Engineer: This site mixes acidic side chains with small nonpolar patches and exposed backbone, so a binder has to displace water without leaving polar groups unpartnered. The target is an Activator of Hsp90 ATPase homologue 1/2-like C-terminal domain-containing protein from Alphaproteobacteria.

Target sequence: MTHQTVQHGTATMEKRLSASLTRVFAAWADPEQRKAWNSPSAEIDMRIDAADFSVGGEDVTTCLAGGEAIAIVRGRYHDIVPDKRIVYTEIIASMEATEGACLVSAEFLPDGEGTRLVMTLQTVALDGSALLEEAQAGWGSALIRLEELLQAG

Starting minibinder, 67 residues: SEKNDLKKLYLRLAFLYDKYDIIDAQNSGKEKNNSVPIETDATDEEIKILMEIIKAILDILKEKIAQ

Here is the predicted structure of the unmutated complex.
């Protein structure tokens, strides 16, 4: 029988952070801060080729290993409510093919003096790509680095 | 191409490293309030050993990709 070549997945992640809503939101809004935590892996470097944090704005990020491009991520912001939420899409490509897409919803909720960050990833993986697993792993690792960044400051 | 195959392998292993990094953080108490835990059959000691091995392979691949 036939099988689908497009796979779908949804994952929700939650992080309780001691940093304030404003501080956590700024870590997402500022591309210089994103460089410190938002790499998909500690073993992958990010080069931000374009950043425009506004509704309809576009991000372009190149992932590097040993100085060589190994993936490109193209994002677009659809909804930004300061200190409350960000909704954006990413198209993820290797050097040979589009691997898939991810709709990312991030909500920043009060948690006492801190922040409860709730992220939902809705991912489309093309032609058997590992993007469902990789997006979840990459974002999970990135949120750990975000917590470390916010604790250091 | 062969170089692009190495890049794909690098990506795959880097994300596998991330998976174990998350599990290691969960086991050490650094990762709290994760509503979707990542499952594994590996013990704490096996996770640390696997991370070391993957890191060594990533270092080798990084050099080959840069050539």
């Amino acid at each position: 029988m036939t099988h689908q070549t497009v796979q779908h997945g949804t994952a929700t992640m939650e992080k309780r952070l001691s940093a304030s809503l404003t501080r956590v939101f700024a870590a997402w809004a500022d591309p210089e801060q994103r460089k410190a935590w938002n790499s998909p892996s500690a073993e992958i470097d990010m080069r931000i080729d374009a950043a425009d944090f506004s509704v309809g704005g576009e991000d372009v990020t190149t992932c590097l290993a040993g100085g060589e491009a190994i993936a490109i991520v193209r994002g677009r912001y659809h909804d930004i409510v300061p200190d409350k939420r960000i909704v954006y899409t990413e198209i993820i490509a290797s050097m040979e093919a589009t691997e898939g897409a991810c709709l990312v919803s991030a909500e920043f909720l009060p948690d006492g003096e801190g922040t409860r960050l709730v992220m939902t990833l809705q991912t489309v993986a093309l032609d058997g790509s590992a993007l469902l697993e990789e997006a979840q792993a990459g974002w999970g690792s990135a949120l750990i680095r975000l917590e470390e960044l916010l604790q250091a400051g | 191409s062969e170089k692009n195959d190495l890049k794909k392998l690098y990506l795959r292993l880097a994300f596998l490293y991330d998976k174990y990094d998350i599990i290691d953080a969960q086991n050490s108490g650094k990762e709290k309030n994760n509503s979707v835990p990542i499952e594994t059959d590996a013990t704490d000691e096996e996770i640390k050993i696997l991370m070391e091995i993957i890191k060594a392979i990533l270092d080798i691949l990084k050099e080959k990709i840069a050539q």

Analyst: Every structure and every effect on binding here is computed, with nothing measured. The binder meets the target through two helices and the loop between them. Each candidate is compared with the parent, the best design so far.

Engineer: In the binder's loop, Lys30 makes no consistent target contact. What does Lys30 to His do?

Analyst: It is predicted to be neutral. Histidine finds no lasting partner either, so the parent stays.

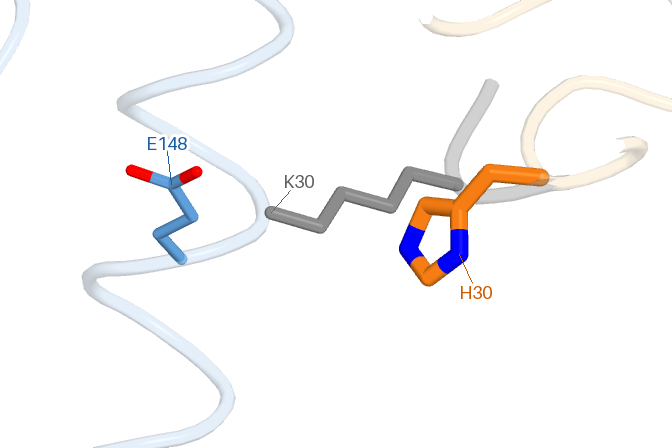
Lys30 to His near target Glu148, with the old side chain gray, the new one orange and target residues blue. Here and below, any dashes link polar atoms that lie close in one sampled model; a bond that most other predictions lack is treated as absent in the text.

Engineer: Loop residue Asn33 only grazes target Glu14. What about Asn33 to Asp?

Analyst: Predicted binding is about the same. Aspartate hydrogen-bonds to the backbone of target Arg16, perhaps just repaying the cost of shedding water.

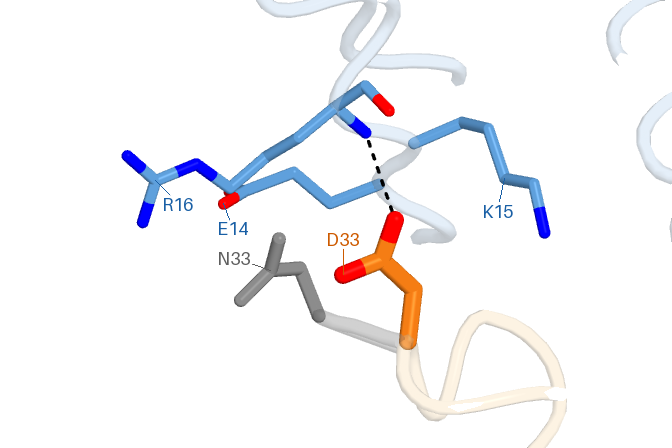
Asn33 to Asp beside target Glu14, Lys15 and Arg16.

Engineer: On the binder's first helix, Ile22 rests against target Gly140, Ser141 and Ile144. How does Ile22 to Met fare?

Analyst: The modelled interaction hardly changes. Methionine still covers target Ser141 and Ile144, suggesting that either nonpolar shape serves.

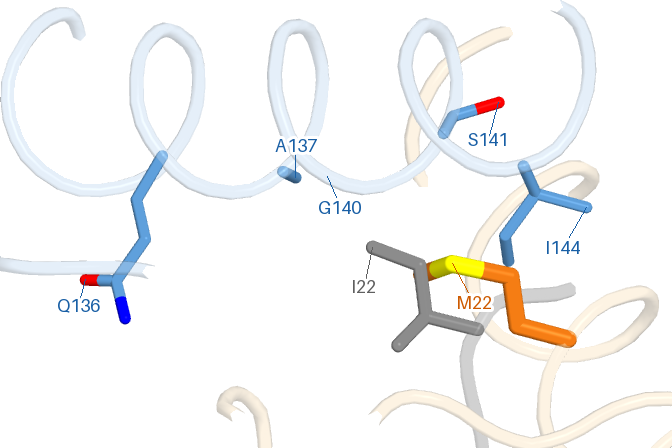
Ile22 to Met with target Gly140, Ser141 and Ile144.

Engineer: Lys19, on the same helix, has no regular partner on the target. What happens with Lys19 to Met?

Analyst: Predicted affinity falls, and lysine stays. Methionine does touch target Glu133 and Ala137, but losing a positive charge near an acidic surface may outweigh that.

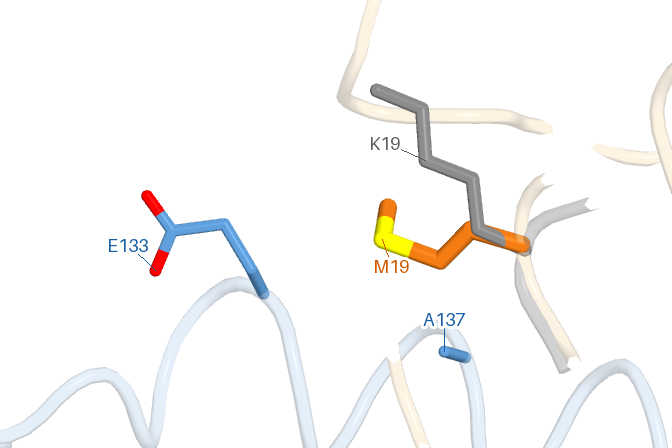
Lys19 to Met with target Glu133 and Ala137.

Engineer: Farther along that helix, Ala25 also lacks a consistent contact. And Ala25 to Arg?

Analyst: Predicted binding is much stronger, and this candidate becomes the parent. Arginine lies against target Ile144 and forms a salt bridge with Glu148. Its hydrocarbon stem and charged tip probably suit a nonpolar patch bordered by an acid. Elsewhere, binder Lys7 gains a salt bridge with target Glu68.

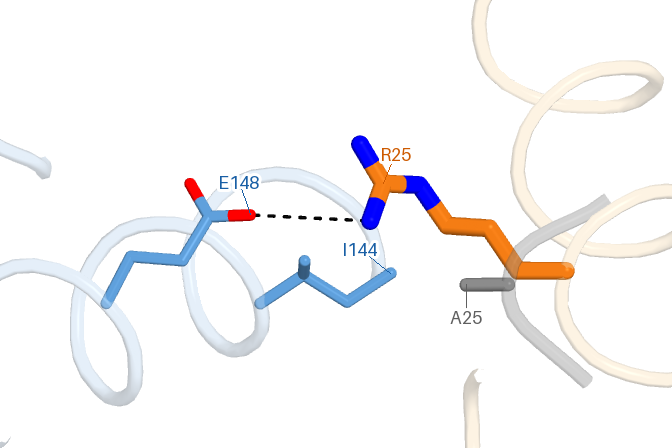
Ala25 to Arg with target Ile144 and Glu148.

Engineer: With that arginine touching target Ile144 and Glu148, what does Arg25 to Met do?

Analyst: The modelled interaction gets weaker. Methionine keeps the contact with target Ile144 but loses the salt bridge, which suggests that the charge matters. Arginine is retained.

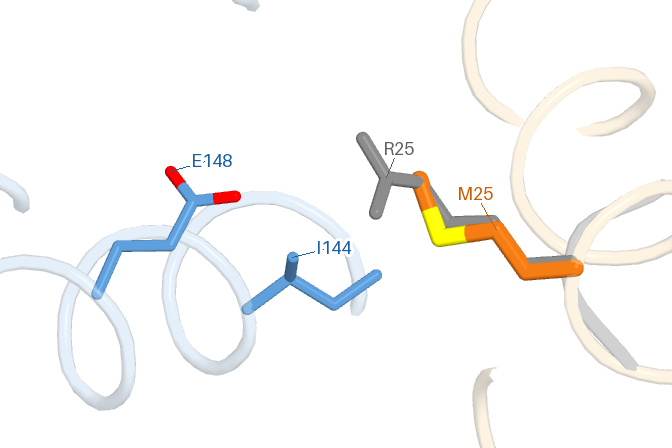
Arg25 to Met with target Ile144 and Glu148.

Engineer: In this parent, binder Lys19 brushes target Ala137. What about Lys19 to Val?

Analyst: It is predicted to be strongly deleterious, so lysine stays. Valine also just brushes target Ala137, which explains little, though salt bridges from binder Lys7 to target Glu68 and binder Arg12 to target Glu134 disappear. Lost charge could account for both replacements of this lysine, and valine's poor fit in helices may add to the cost.

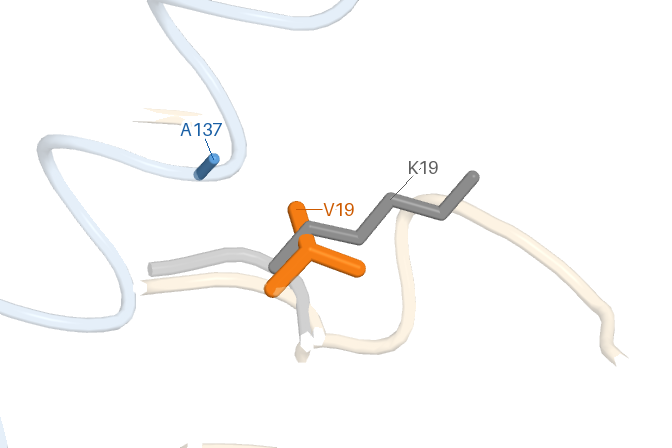
Lys19 to Val beside target Ala137.

Engineer: Loop residue Asn34 shares a backbone hydrogen bond with target Glu14. How does Asn34 to His compare?

Analyst: Predicted affinity holds level. Histidine sits against target Gly140 and the backbone bond is gone, possibly an even trade.

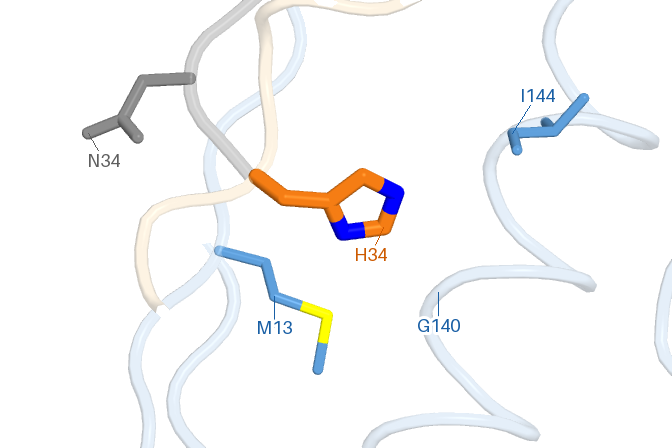
Asn34 to His near target Met13, Gly140 and Ile144, with the old binder overlaid on the new pose.

Engineer: Asp18, in the first helix, hydrogen-bonds to target Ser41 and touches Ser141. What follows from Asp18 to Ala?

Analyst: Predicted affinity rises, and the replacement is carried forward. Alanine still touches target Ser41, which now hydrogen-bonds to the backbone of binder Ala14, while binder Tyr17 reaches target Glu43. Partly burying the aspartate's charge may have cost more than its hydrogen bond returned.

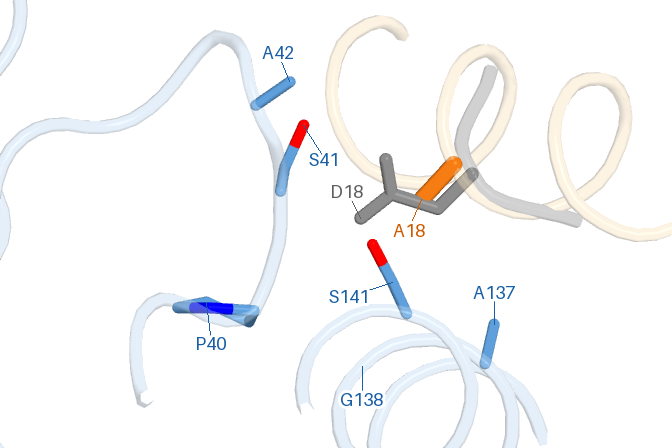
Asp18 to Ala with target Pro40, Ser41, Ala137 and Ser141.

Engineer: Early in that helix, Asn4 leans on target Glu96. And Asn4 to Asp?

Analyst: The replacement is predicted to be neutral. Aspartate keeps the contact while bringing like charges together, a repulsion that water may screen.

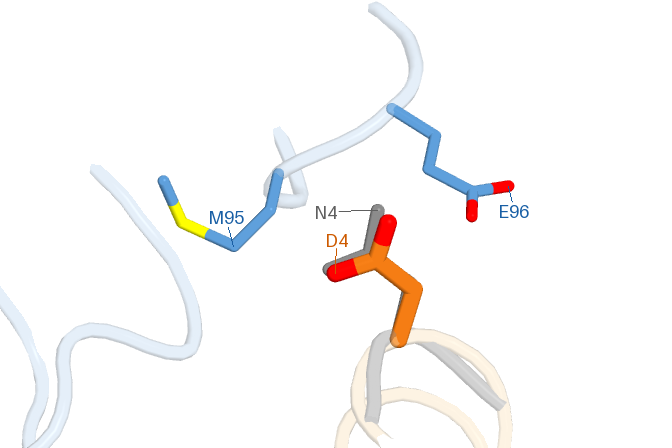
Asn4 to Asp with target Met95 and Glu96.

Engineer: In the current parent, loop residue Asn34 has no persistent target contact. What does Asn34 to Leu do?

Analyst: The modelled interaction gets stronger, making this the parent. Leucine settles among target Lys15, Gly140, Leu143 and Ile144, and binder Arg12 gains a salt bridge with target Glu99. Leucine probably buries this largely nonpolar surface between strand and helix better than the more polar asparagine or histidine.

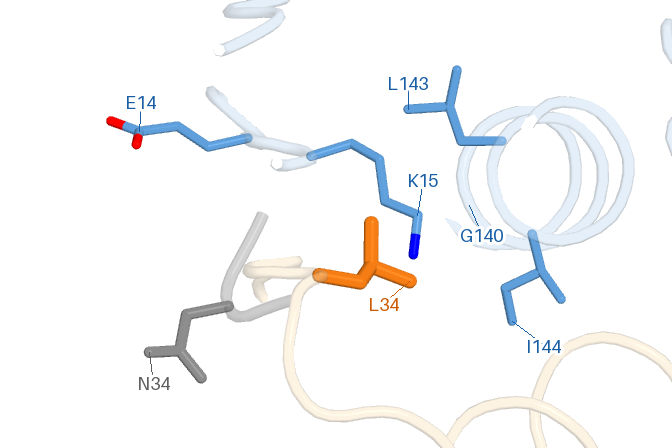
Asn34 to Leu among target Lys15, Gly140, Leu143 and Ile144, with the old binder overlaid on the new pose.

Engineer: Binder Ala18 now touches target Ser41. What about Ala18 to Thr?

Analyst: Predicted binding is essentially unchanged, so alanine stays. Threonine hydrogen-bonds to target Ser41 and touches Ala137. Tolerance of an uncharged polar group fits the idea that aspartate's charge was the liability.

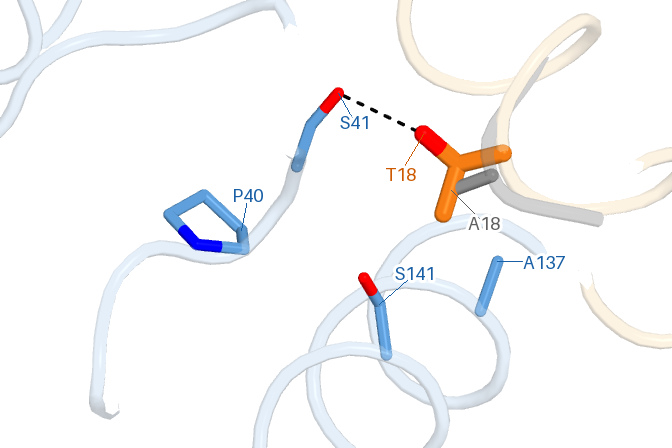
Ala18 to Thr with target Pro40, Ser41, Ala137 and Ser141.

Engineer: Loop residue Val36 lies against target Met13 and Gln136. How does Val36 to Met fare?

Analyst: There is little change in predicted affinity. Methionine keeps both contacts and extends to target Gly140, but restraining a more flexible side chain may cancel the gain.

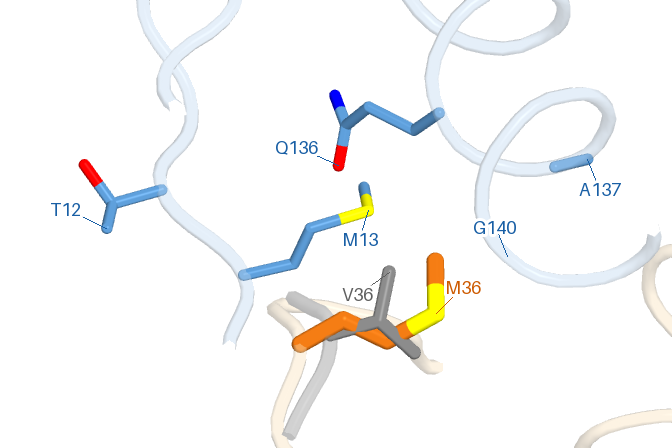
Val36 to Met with target Met13, Gln136 and Gly140.

Engineer: Ala14, in the first helix, touches target Ile44 and bonds to Ser41 through its backbone. And Ala14 to Val?

Analyst: It comes out neutral in the prediction. Valine touches target Pro40 and Ile44, but the bond to Ser41 goes, as do binder Tyr10's contacts with target Glu43. The gains and losses appear to balance.

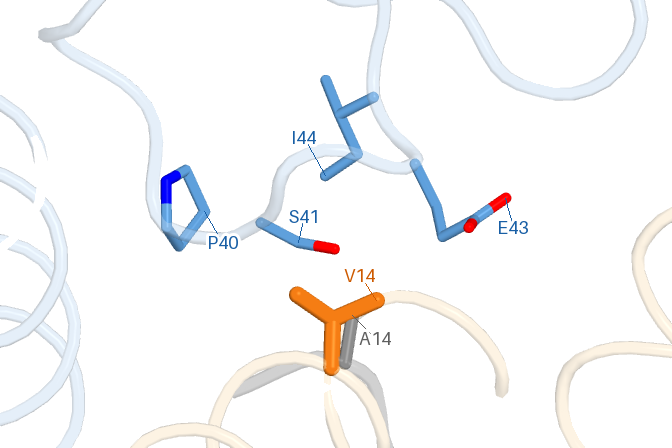
Ala14 to Val with target Pro40, Ser41, Glu43 and Ile44.

Engineer: On that helix, Lys7 pairs with target Glu68, bonds to the backbone of Ala69 and touches Ile70. What happens with Lys7 to Val?

Analyst: The modelled interaction is about as strong as before. Valine keeps only target Ile70, but binder Lys8 gains a salt bridge with target Glu96, which may help compensate.

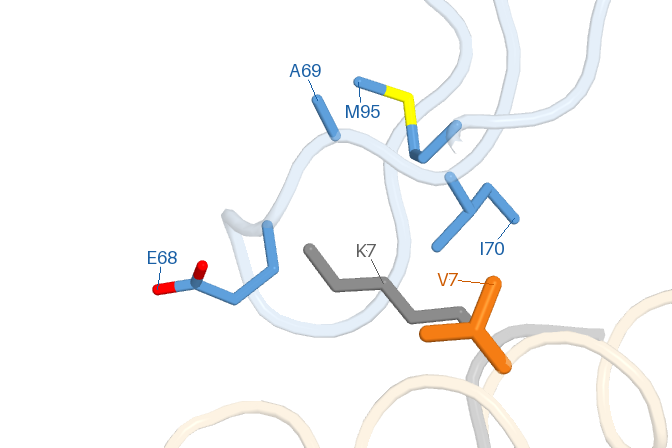
Lys7 to Val with target Glu68, Ala69 and Ile70.

Engineer: Loop residue Ser35 pairs backbone to backbone with target Glu14. What does Ser35 to Thr do?

Analyst: Predicted affinity stays level. Threonine keeps the same bond, which presumably depends little on the side chain.

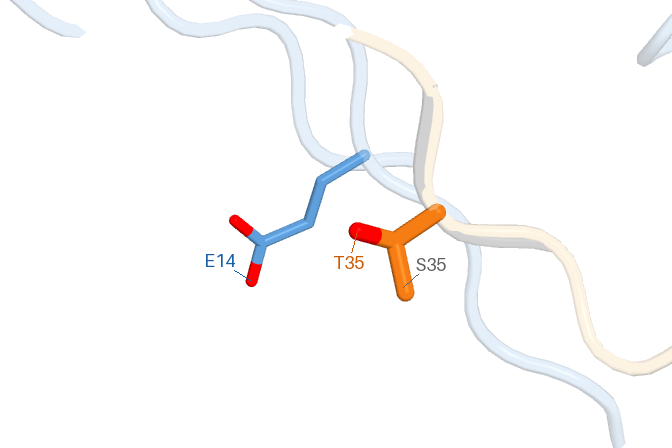
Ser35 to Thr beside target Glu14.

Engineer: Nearby, binder Pro37 skims target Ala11, Thr12 and Gln136. How about Pro37 to Ser?

Analyst: It is predicted to be neutral. Serine makes only glancing contact with target Gln136, so this position seems peripheral.

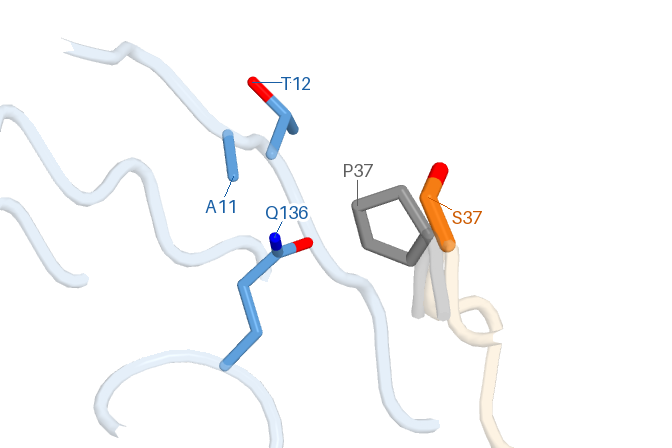
Pro37 to Ser with target Ala11, Thr12 and Gln136.

Engineer: Phe15, in the first helix, covers target Pro40, Glu134 and Gly138. What follows from Phe15 to Gln?

Analyst: Predicted binding is much the same. Glutamine touches and hydrogen-bonds to target Glu134, perhaps offsetting the loss of the ring.

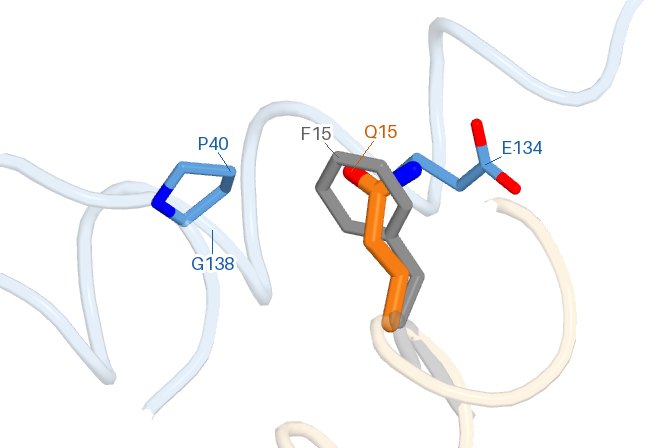
Phe15 to Gln with target Pro40, Glu134 and Gly138.

Engineer: In this parent, binder Asn4 touches and hydrogen-bonds to target Glu96. And Asn4 to His?

Analyst: The modelled interaction shows no clear shift. Histidine preserves both interactions, so it appears to fill the same role, and asparagine stays.

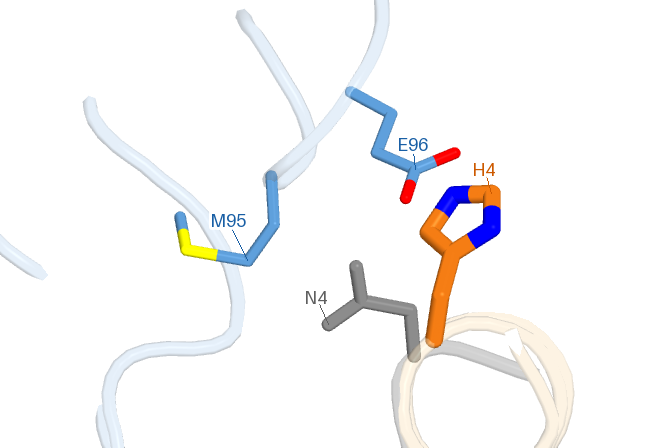
Asn4 to His with target Met95 and Glu96.

Engineer: Which candidate ranks best overall?

Analyst: The one combining Ala25 to Arg, Asp18 to Ala and Asn34 to Leu. Its predicted binding is much stronger than the starting design's, and its interface is modelled with confidence.

Its sequence: SEKNDLKKLYLRLAFLYAKYDIIDRQNSGKEKNLSVPIETDATDEEIKILMEIIKAILDILKEKIAQ

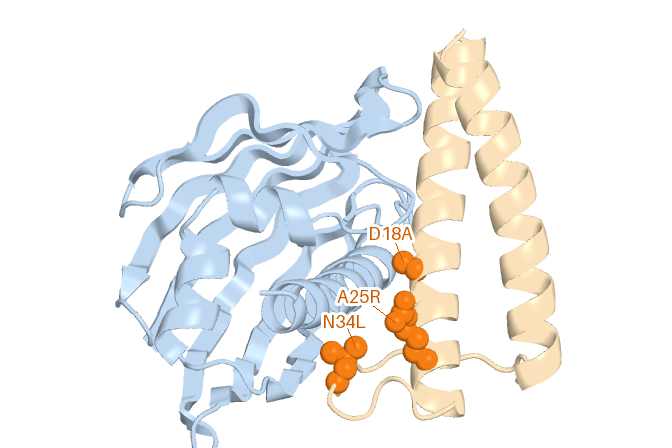
The whole final complex, with the target pale blue, the binder pale orange and side chains that differ from the start as orange spheres.

Engineer: What does this target want from a binder?

Analyst: The predictions favor covering the area around target Ile144 from both helix and loop. Binder position 34 does best with a nonpolar side chain such as leucine, which also reaches target Leu143. Position 25 favors a long, positive side chain that can pair with target Glu148, while position 22 accepts isoleucine or methionine. Facing target Ser41, binder position 18 favors something small and uncharged, either alanine or threonine.

The rest of the modelled interface runs along the first helix, where binder Tyr10 and Leu11 meet target Ile70, and along the loop, where binder Asn33 and Ser35 pair with the backbone of target Arg16 and Glu14. The second helix adds a salt bridge from binder Lys55 to target Glu43. Binder positions 10, 11 and 55 are never varied, so their importance is inferred from contacts alone. Positions 4, 7, 14, 15 and 36 touch the target but tolerate the replacements tried.

The predictions argue against aspartate at binder position 18, against giving up the charge at 25, and against a nonpolar replacement for Lys19, even though that lysine makes little direct contact.